Scientist: The target is rice non-specific lipid-transfer protein 2: AGCNAGQLTVCTGAIAGGARPTAACCSSLRAQQGCFCQFAKDPRYGRYVNSPNARKAVSSCGIALPTCH

The binder starts as this antibody Fv, numbered sequentially along each chain: VH: EVQLVESGGGLVQPGGSLRLSCAASGFTFSESQMNWVRQAPGKGLEWVGEIKSDFGGGTTHYAESVKGRFTISRDDSKNSLYLQMNSLKTEDTAVYYCARTYIDDGDGYSYGLGLDPWGQGTTVTVSS VL: DIVMTQTPLSLSVTPGQPASISCKSSQSIELFDEVTFLNWVLQKPGQSPQRLIYEVSKRASGVPDRFSGSGSGTDFTLKISRVEAEDVGVYYCMQSLDLPTFGQGTKLEIK

Where on the target does it sit?

Colleague: On a mostly helical surface. Small target residues such as Thr9, Thr12, Ala16 and Gly17 are flanked by Arg20 and Lys56 near the heavy chain, and by Arg44, Tyr45 and Tyr48 near the light. All structures and binding effects here are computed predictions, not measurements.

Scientist: Heavy Tyr111 covers target Thr9, Val10 and Thr12, heavy Leu113 meets target Ala16 and Gly17, and light Leu97 meets target Tyr48. Does heavy Tyr111→His/heavy Leu113→Asn/light Leu97→Phe leave binding better or worse?

Colleague: Far worse, by prediction, with no reliable placement on the target. Lost hydrophobic packing may contribute, but no single mutation can be blamed.

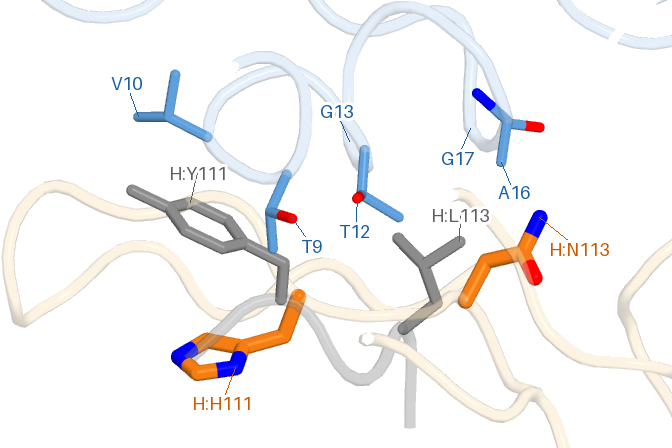
Heavy Tyr111→His/Leu113→Asn near target Thr9, Thr12 and Ala16, with old side chains gray, new ones orange and target residues blue. Dashes in these pictures mark polar contacts in a single prediction; the text counts only contacts that most of the models share.

Scientist: Heavy Gln33 grazes target Gly17. Is the heavy Gln33→Lys mutant stronger or weaker than the start?

Colleague: Predicted stronger, so it carries forward. Lysine also only grazes Gly17, but heavy Lys52 gains a hydrogen bond to target Asn53, and heavy Ile103 settles against target Gly17 and Ala19. The benefit may be indirect.

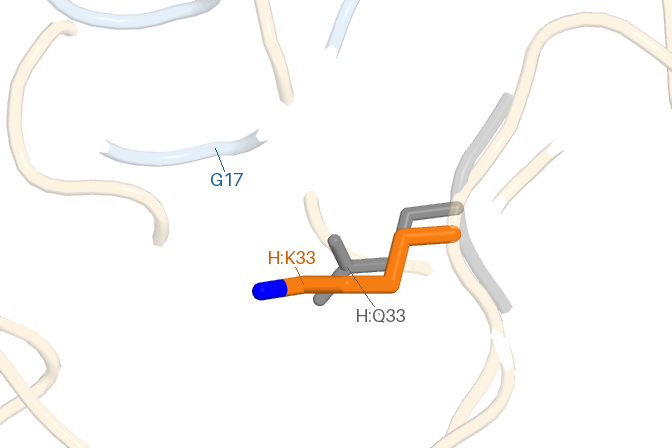
Heavy Gln33→Lys beside target Gly17.

Scientist: Heavy Ser53 and Gly56 skim target Gly18, the latter also target Lys56, while heavy Ile103 contacts target Gly13, Gly17 and Ala19. Would heavy Ser53→Asn/Gly56→Tyr/Ile103→Ala improve the binder?

Colleague: Probably, yes; predicted binding improves, and all three stay. Heavy Asn53 hydrogen-bonds to the target backbone at Gly18. Heavy Tyr56 does so at target Ala14 and Ala19, and lies against target Gly18, Ala19, Asn53 and Lys56. The new alanine makes little contact. Small target residues plausibly leave their backbone accessible, though the mutations share the credit.

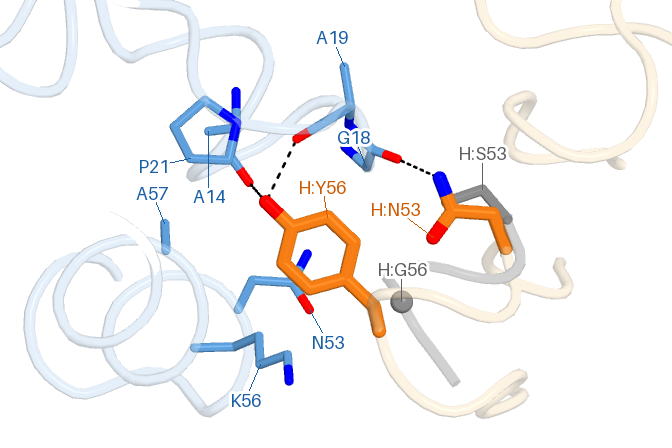
Heavy Ser53→Asn/Gly56→Tyr near target Ala14, Gly18 and Ala19.

Scientist: Light Glu34 touches target Gly6 and Thr9. Changing it along with that tyrosine and alanine, is heavy Tyr56→Gly/heavy Ala103→Gly/light Glu34→Val better or worse than the best design so far?

Colleague: Far worse in the model. Both glycines make little or no contact, and valine keeps only target Thr9. Losing the tyrosine's hydrogen bonds and packing is a likely cause, though not isolated.

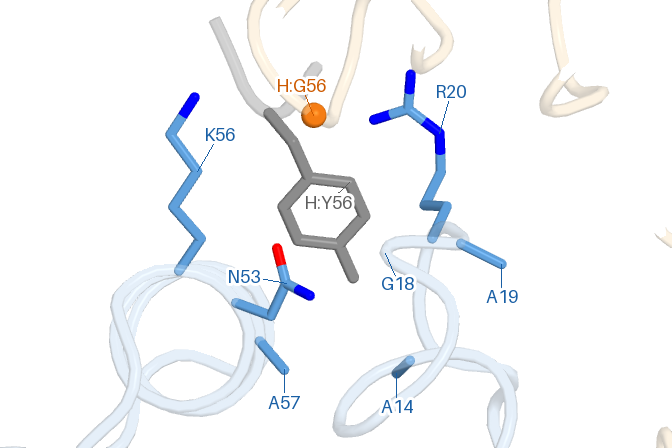
Heavy Tyr56→Gly near target Ala14, Ala19 and Lys56.

Scientist: Heavy Phe29 has no lasting target contact, heavy Lys33 now bonds to target Ala16's backbone, and light Asp33 forms a salt bridge with target Arg44. Is heavy Phe29→Leu/heavy Lys33→Ile/light Asp33→Glu stronger or weaker?

Colleague: Predicted much weaker, with an uncertain binding geometry. Isoleucine's side chain cannot replace lysine's hydrogen bond, but the other mutations could matter too.

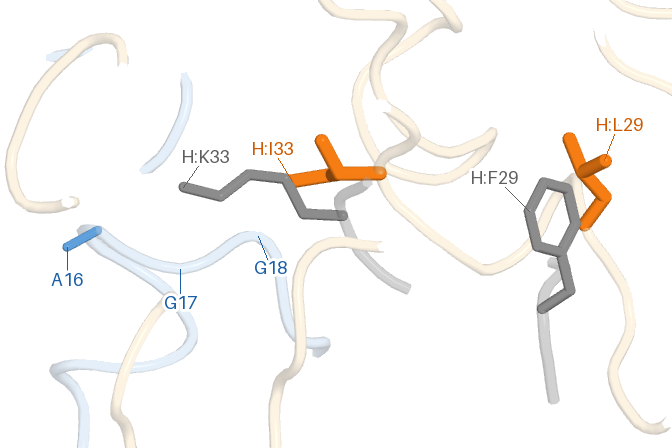
Heavy Phe29→Leu/Lys33→Ile with target Ala16, Gly17 and Gly18.

Scientist: Heavy Lys52 now rests against target Asn53. Would heavy Lys52→Asp help?

Colleague: Probably not; predicted binding looks unchanged, so lysine stays. Aspartate only brushes target Gly18 and Asn53, suggesting that lysine's contact adds little.

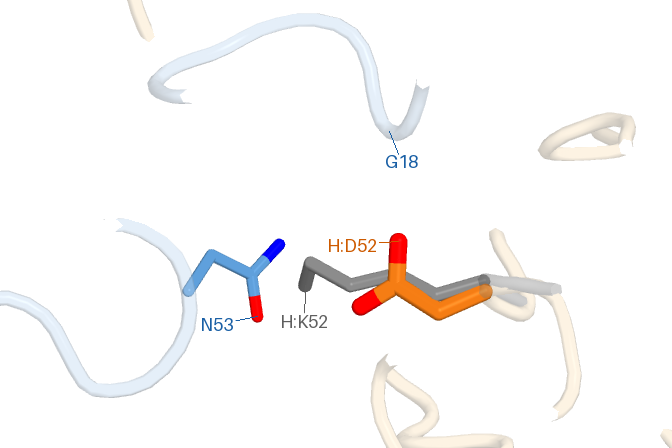
Heavy Lys52→Asp near target Gly18 and Asn53.

Scientist: Heavy Lys33 and Asn53 bond to the target backbone, and heavy Tyr111 still covers target Thr9, Val10 and Thr12. Tell me whether heavy Lys33→Thr/Asn53→Leu/Tyr111→His binds better or worse.

Colleague: Neither; modelled binding is about equal, and the mutant is set aside. Threonine bonds to target Gly17's backbone, leucine meets target Ala19, and histidine loses steady contact. A new backbone hydrogen bond between heavy Gly108 and target Gly13 may help offset the losses.

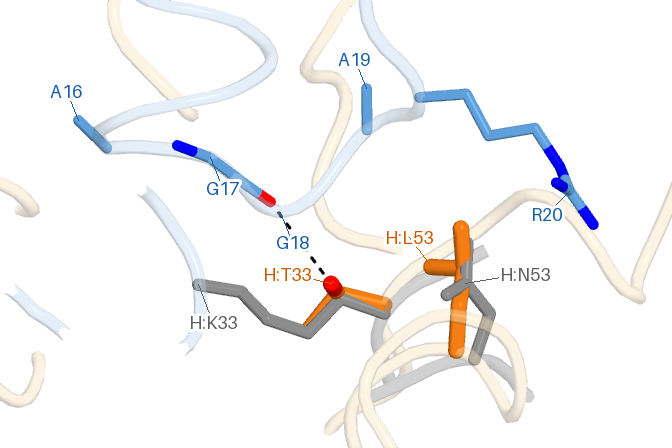
Heavy Lys33→Thr/Asn53→Leu near target Ala16 through Arg20.

Scientist: Light Asp33 pairs with target Arg44. Is light Asp33→Val stronger or weaker?

Colleague: Neither, about on par by prediction, so aspartate remains. Valine hardly reaches target Arg44 and Tyr45, while heavy Asp105 gains contacts with target Cys11 and Gly13. The salt bridge seems dispensable or compensated.

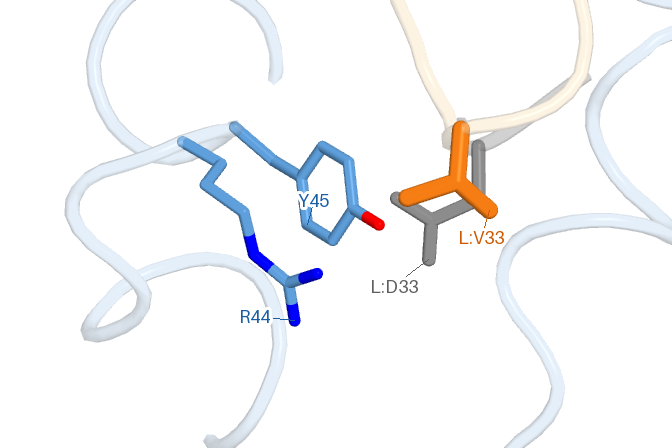
Light Asp33→Val beside target Arg44 and Tyr45.

Scientist: Heavy Lys52 meets target Asn53; heavy Phe55 lies against target Arg20, Pro21, Lys56 and Ser60; light Phe32 nestles among target Ala5, Leu8, Ile15 and Tyr45. Would heavy Lys52→Asn/heavy Phe55→Val/light Phe32→Trp be an improvement?

Colleague: Probably not; the prediction is far worse and gives no trustworthy arrangement. Valine may be too small or tryptophan too bulky, but their effects cannot be separated.

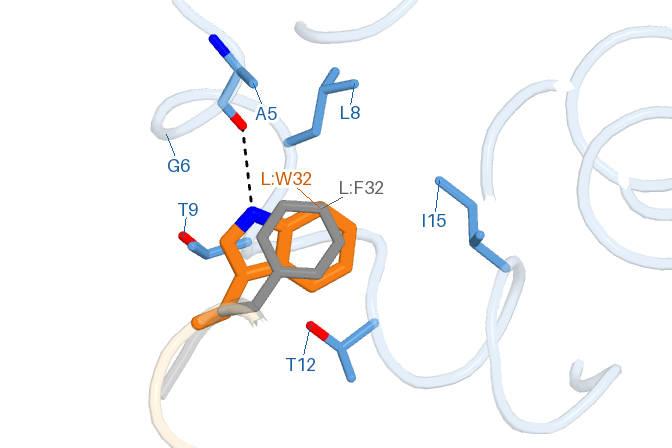
Light Phe32→Trp near target Ala5, Leu8 and Ile15, with the old binder laid onto the new pose.

Scientist: At that same largely hydrophobic patch, does light Phe32→Thr alone leave binding better or worse?

Colleague: Worse, as computed. Threonine touches target Ala5, Thr9 and Tyr45 but misses Leu8 and Ile15, probably because it lacks the ring's reach.

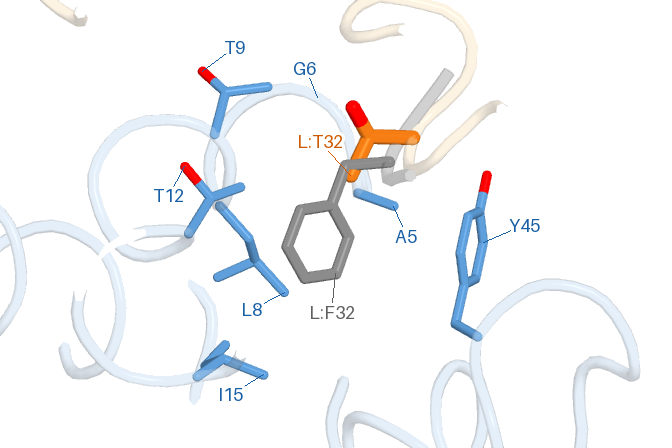
Light Phe32→Thr among target Ala5, Leu8, Ile15 and Tyr45.

Scientist: Replacing the same ring, is light Phe32→Ser stronger or weaker than the best design so far?

Colleague: Predicted far weaker. Serine retains only target Tyr45, and heavy Tyr111 loses target Thr9 and Thr12. This patch appears to need substantial nonpolar surface.

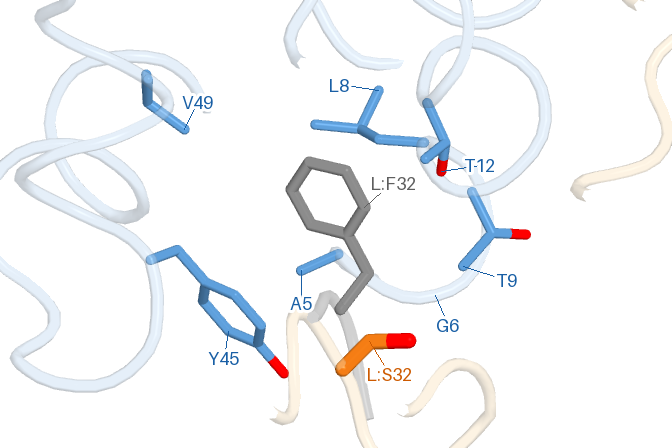
Light Phe32→Ser near target Ala5, Leu8 and Tyr45.

Scientist: Light Phe37 sits against target Thr12. Would light Phe37→Leu make the binder better?

Colleague: Probably, yes; the model favors it, and it is kept. Leucine holds the same contact, light Leu31 now reaches target Thr12 too, and light Asp33 gains packing and a hydrogen bond with target Tyr45. The smaller side chain may let the loop settle closer.

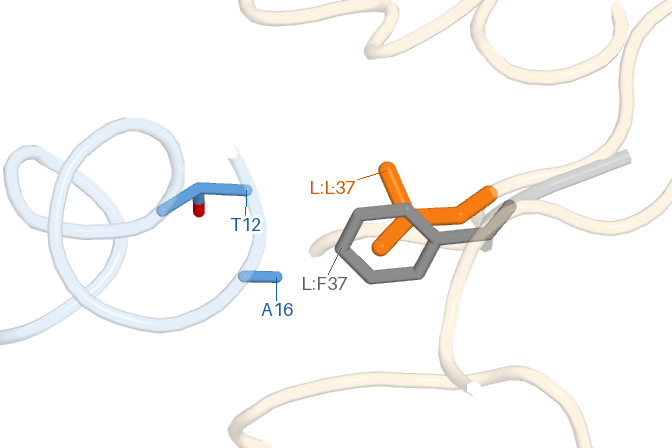
Light Phe37→Leu near target Thr12 and Ala16.

Scientist: Light Val35 touches target Thr9. Tell me whether light Val35→Tyr binds better or worse.

Colleague: Worse, in the prediction. Tyrosine meets target Thr12 instead, heavy Tyr111 loses that residue, and target Tyr45 loses light Phe32's packing and light Asp33's hydrogen bond. The ring probably crowds its neighbors.

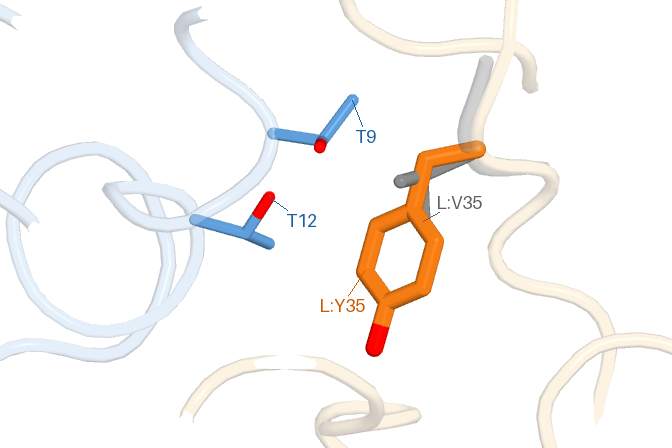
Light Val35→Tyr beside target Thr9 and Thr12.

Scientist: Heavy Ser32 and Tyr109 lack persistent target contacts, while heavy Lys52 leans on target Asn53. Is heavy Ser32→Tyr/Lys52→Asp/Tyr109→Asp stronger or weaker?

Colleague: Stronger as modelled, and all three carry forward. Heavy Asp52 hydrogen-bonds to target Asn53; the other two still make no steady contact. Heavy Lys52→Asp alone looks neutral in the earlier design, so the contacts do not fully explain this gain.

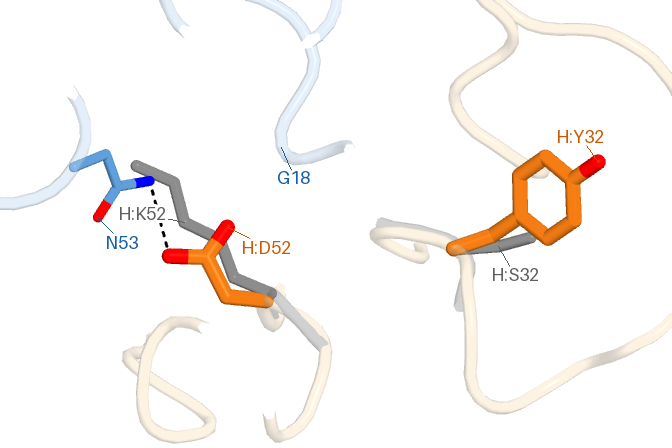
Heavy Ser32→Tyr/Lys52→Asp with target Gly18 and Asn53.

Scientist: Heavy Lys33 bonds to target Ala16's backbone and lies along target Gly17. Would heavy Lys33→Asn help?

Colleague: Probably not; predicted binding is far worse. Asparagine only skims target Gly17 and Gly18, apparently failing to replace that bond. Heavy Glu31 also loses its salt bridge to target Arg20, and heavy Asp52 its bond to target Asn53.

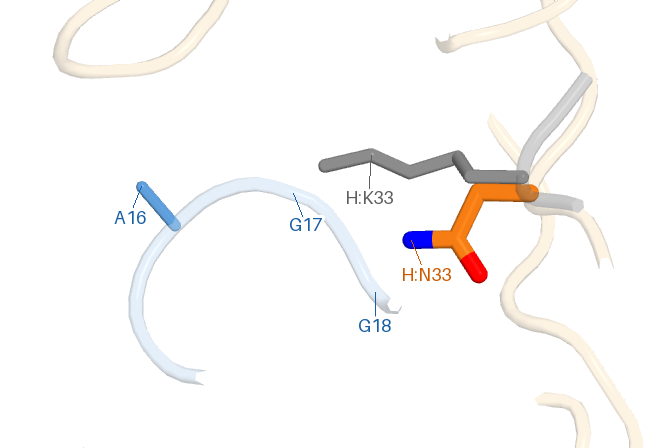
Heavy Lys33→Asn near target Ala16, Gly17 and Gly18.

Scientist: Heavy Phe55 contacts target Arg20, Pro21, Lys56 and Ser60, heavy Tyr111 covers target Thr9 and Val10, and light Ile29 has no stable target contact. Is heavy Phe55→Trp/heavy Tyr111→His/light Ile29→Val better or worse?

Colleague: Far worse, by prediction. Yet tryptophan keeps those partners and adds a backbone hydrogen bond with target Lys56, while histidine bonds to target Thr9's backbone and touches Val10 and Thr12. Heavy Glu31's salt bridge disappears, which may contribute, but the contacts explain this drop poorly.

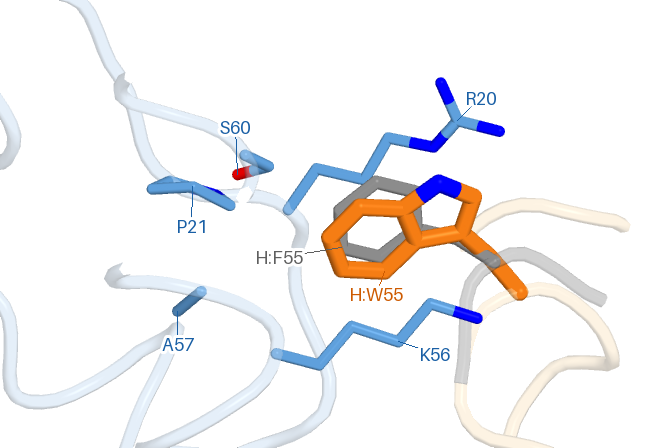
Heavy Phe55→Trp among target Arg20, Pro21, Lys56 and Ser60.

Scientist: Which design comes out best overall?

Colleague: The one carrying heavy Ser32→Tyr/Gln33→Lys/Lys52→Asp/Ser53→Asn/Gly56→Tyr/Ile103→Ala/Tyr109→Asp and light Phe37→Leu. It is predicted to bind far better than the start, with a confidently modelled interface.

Its sequence is: VH: EVQLVESGGGLVQPGGSLRLSCAASGFTFSEYKMNWVRQAPGKGLEWVGEIDNDFYGGTTHYAESVKGRFTISRDDSKNSLYLQMNSLKTEDTAVYYCARTYADDGDGDSYGLGLDPWGQGTTVTVSS VL: DIVMTQTPLSLSVTPGQPASISCKSSQSIELFDEVTLLNWVLQKPGQSPQRLIYEVSKRASGVPDRFSGSGSGTDFTLKISRVEAEDVGVYYCMQSLDLPTFGQGTKLEIK

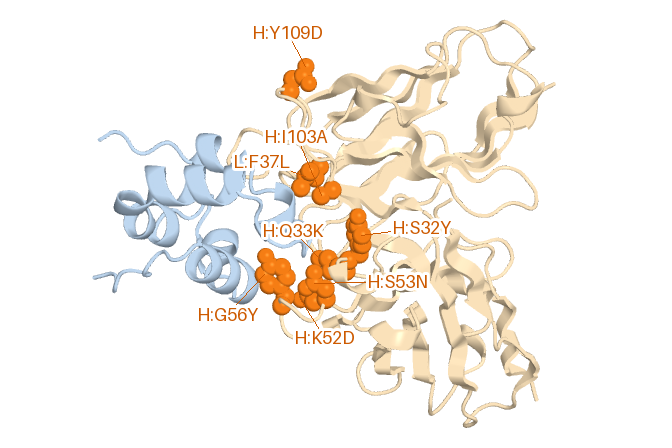
The final complex, with the target pale blue, the binder pale orange and side chains that differ from the start as orange spheres.

Scientist: What does this target want from a binder?

Colleague: The predictions favor side chains that hydrogen-bond to the target backbone between Ala14 and Ala19, as heavy Lys33, Asn53 and Tyr56 do. Beside them, the best design keeps heavy Phe55 against target Pro21 and heavy Glu31 paired with target Arg20.

On the light chain, they favor well-fitted hydrophobic residues: Phe32 for target Leu8 and Ile15, compact Val35 for target Thr9, and Leu37 for target Thr12. The salt bridge to target Arg44 seems less important.

They argue against small polar residues at light 32, a bulky ring at light 35 and asparagine at heavy 33. Replacing heavy Phe55 or Tyr56 also looks risky, though that evidence comes only from combined mutations.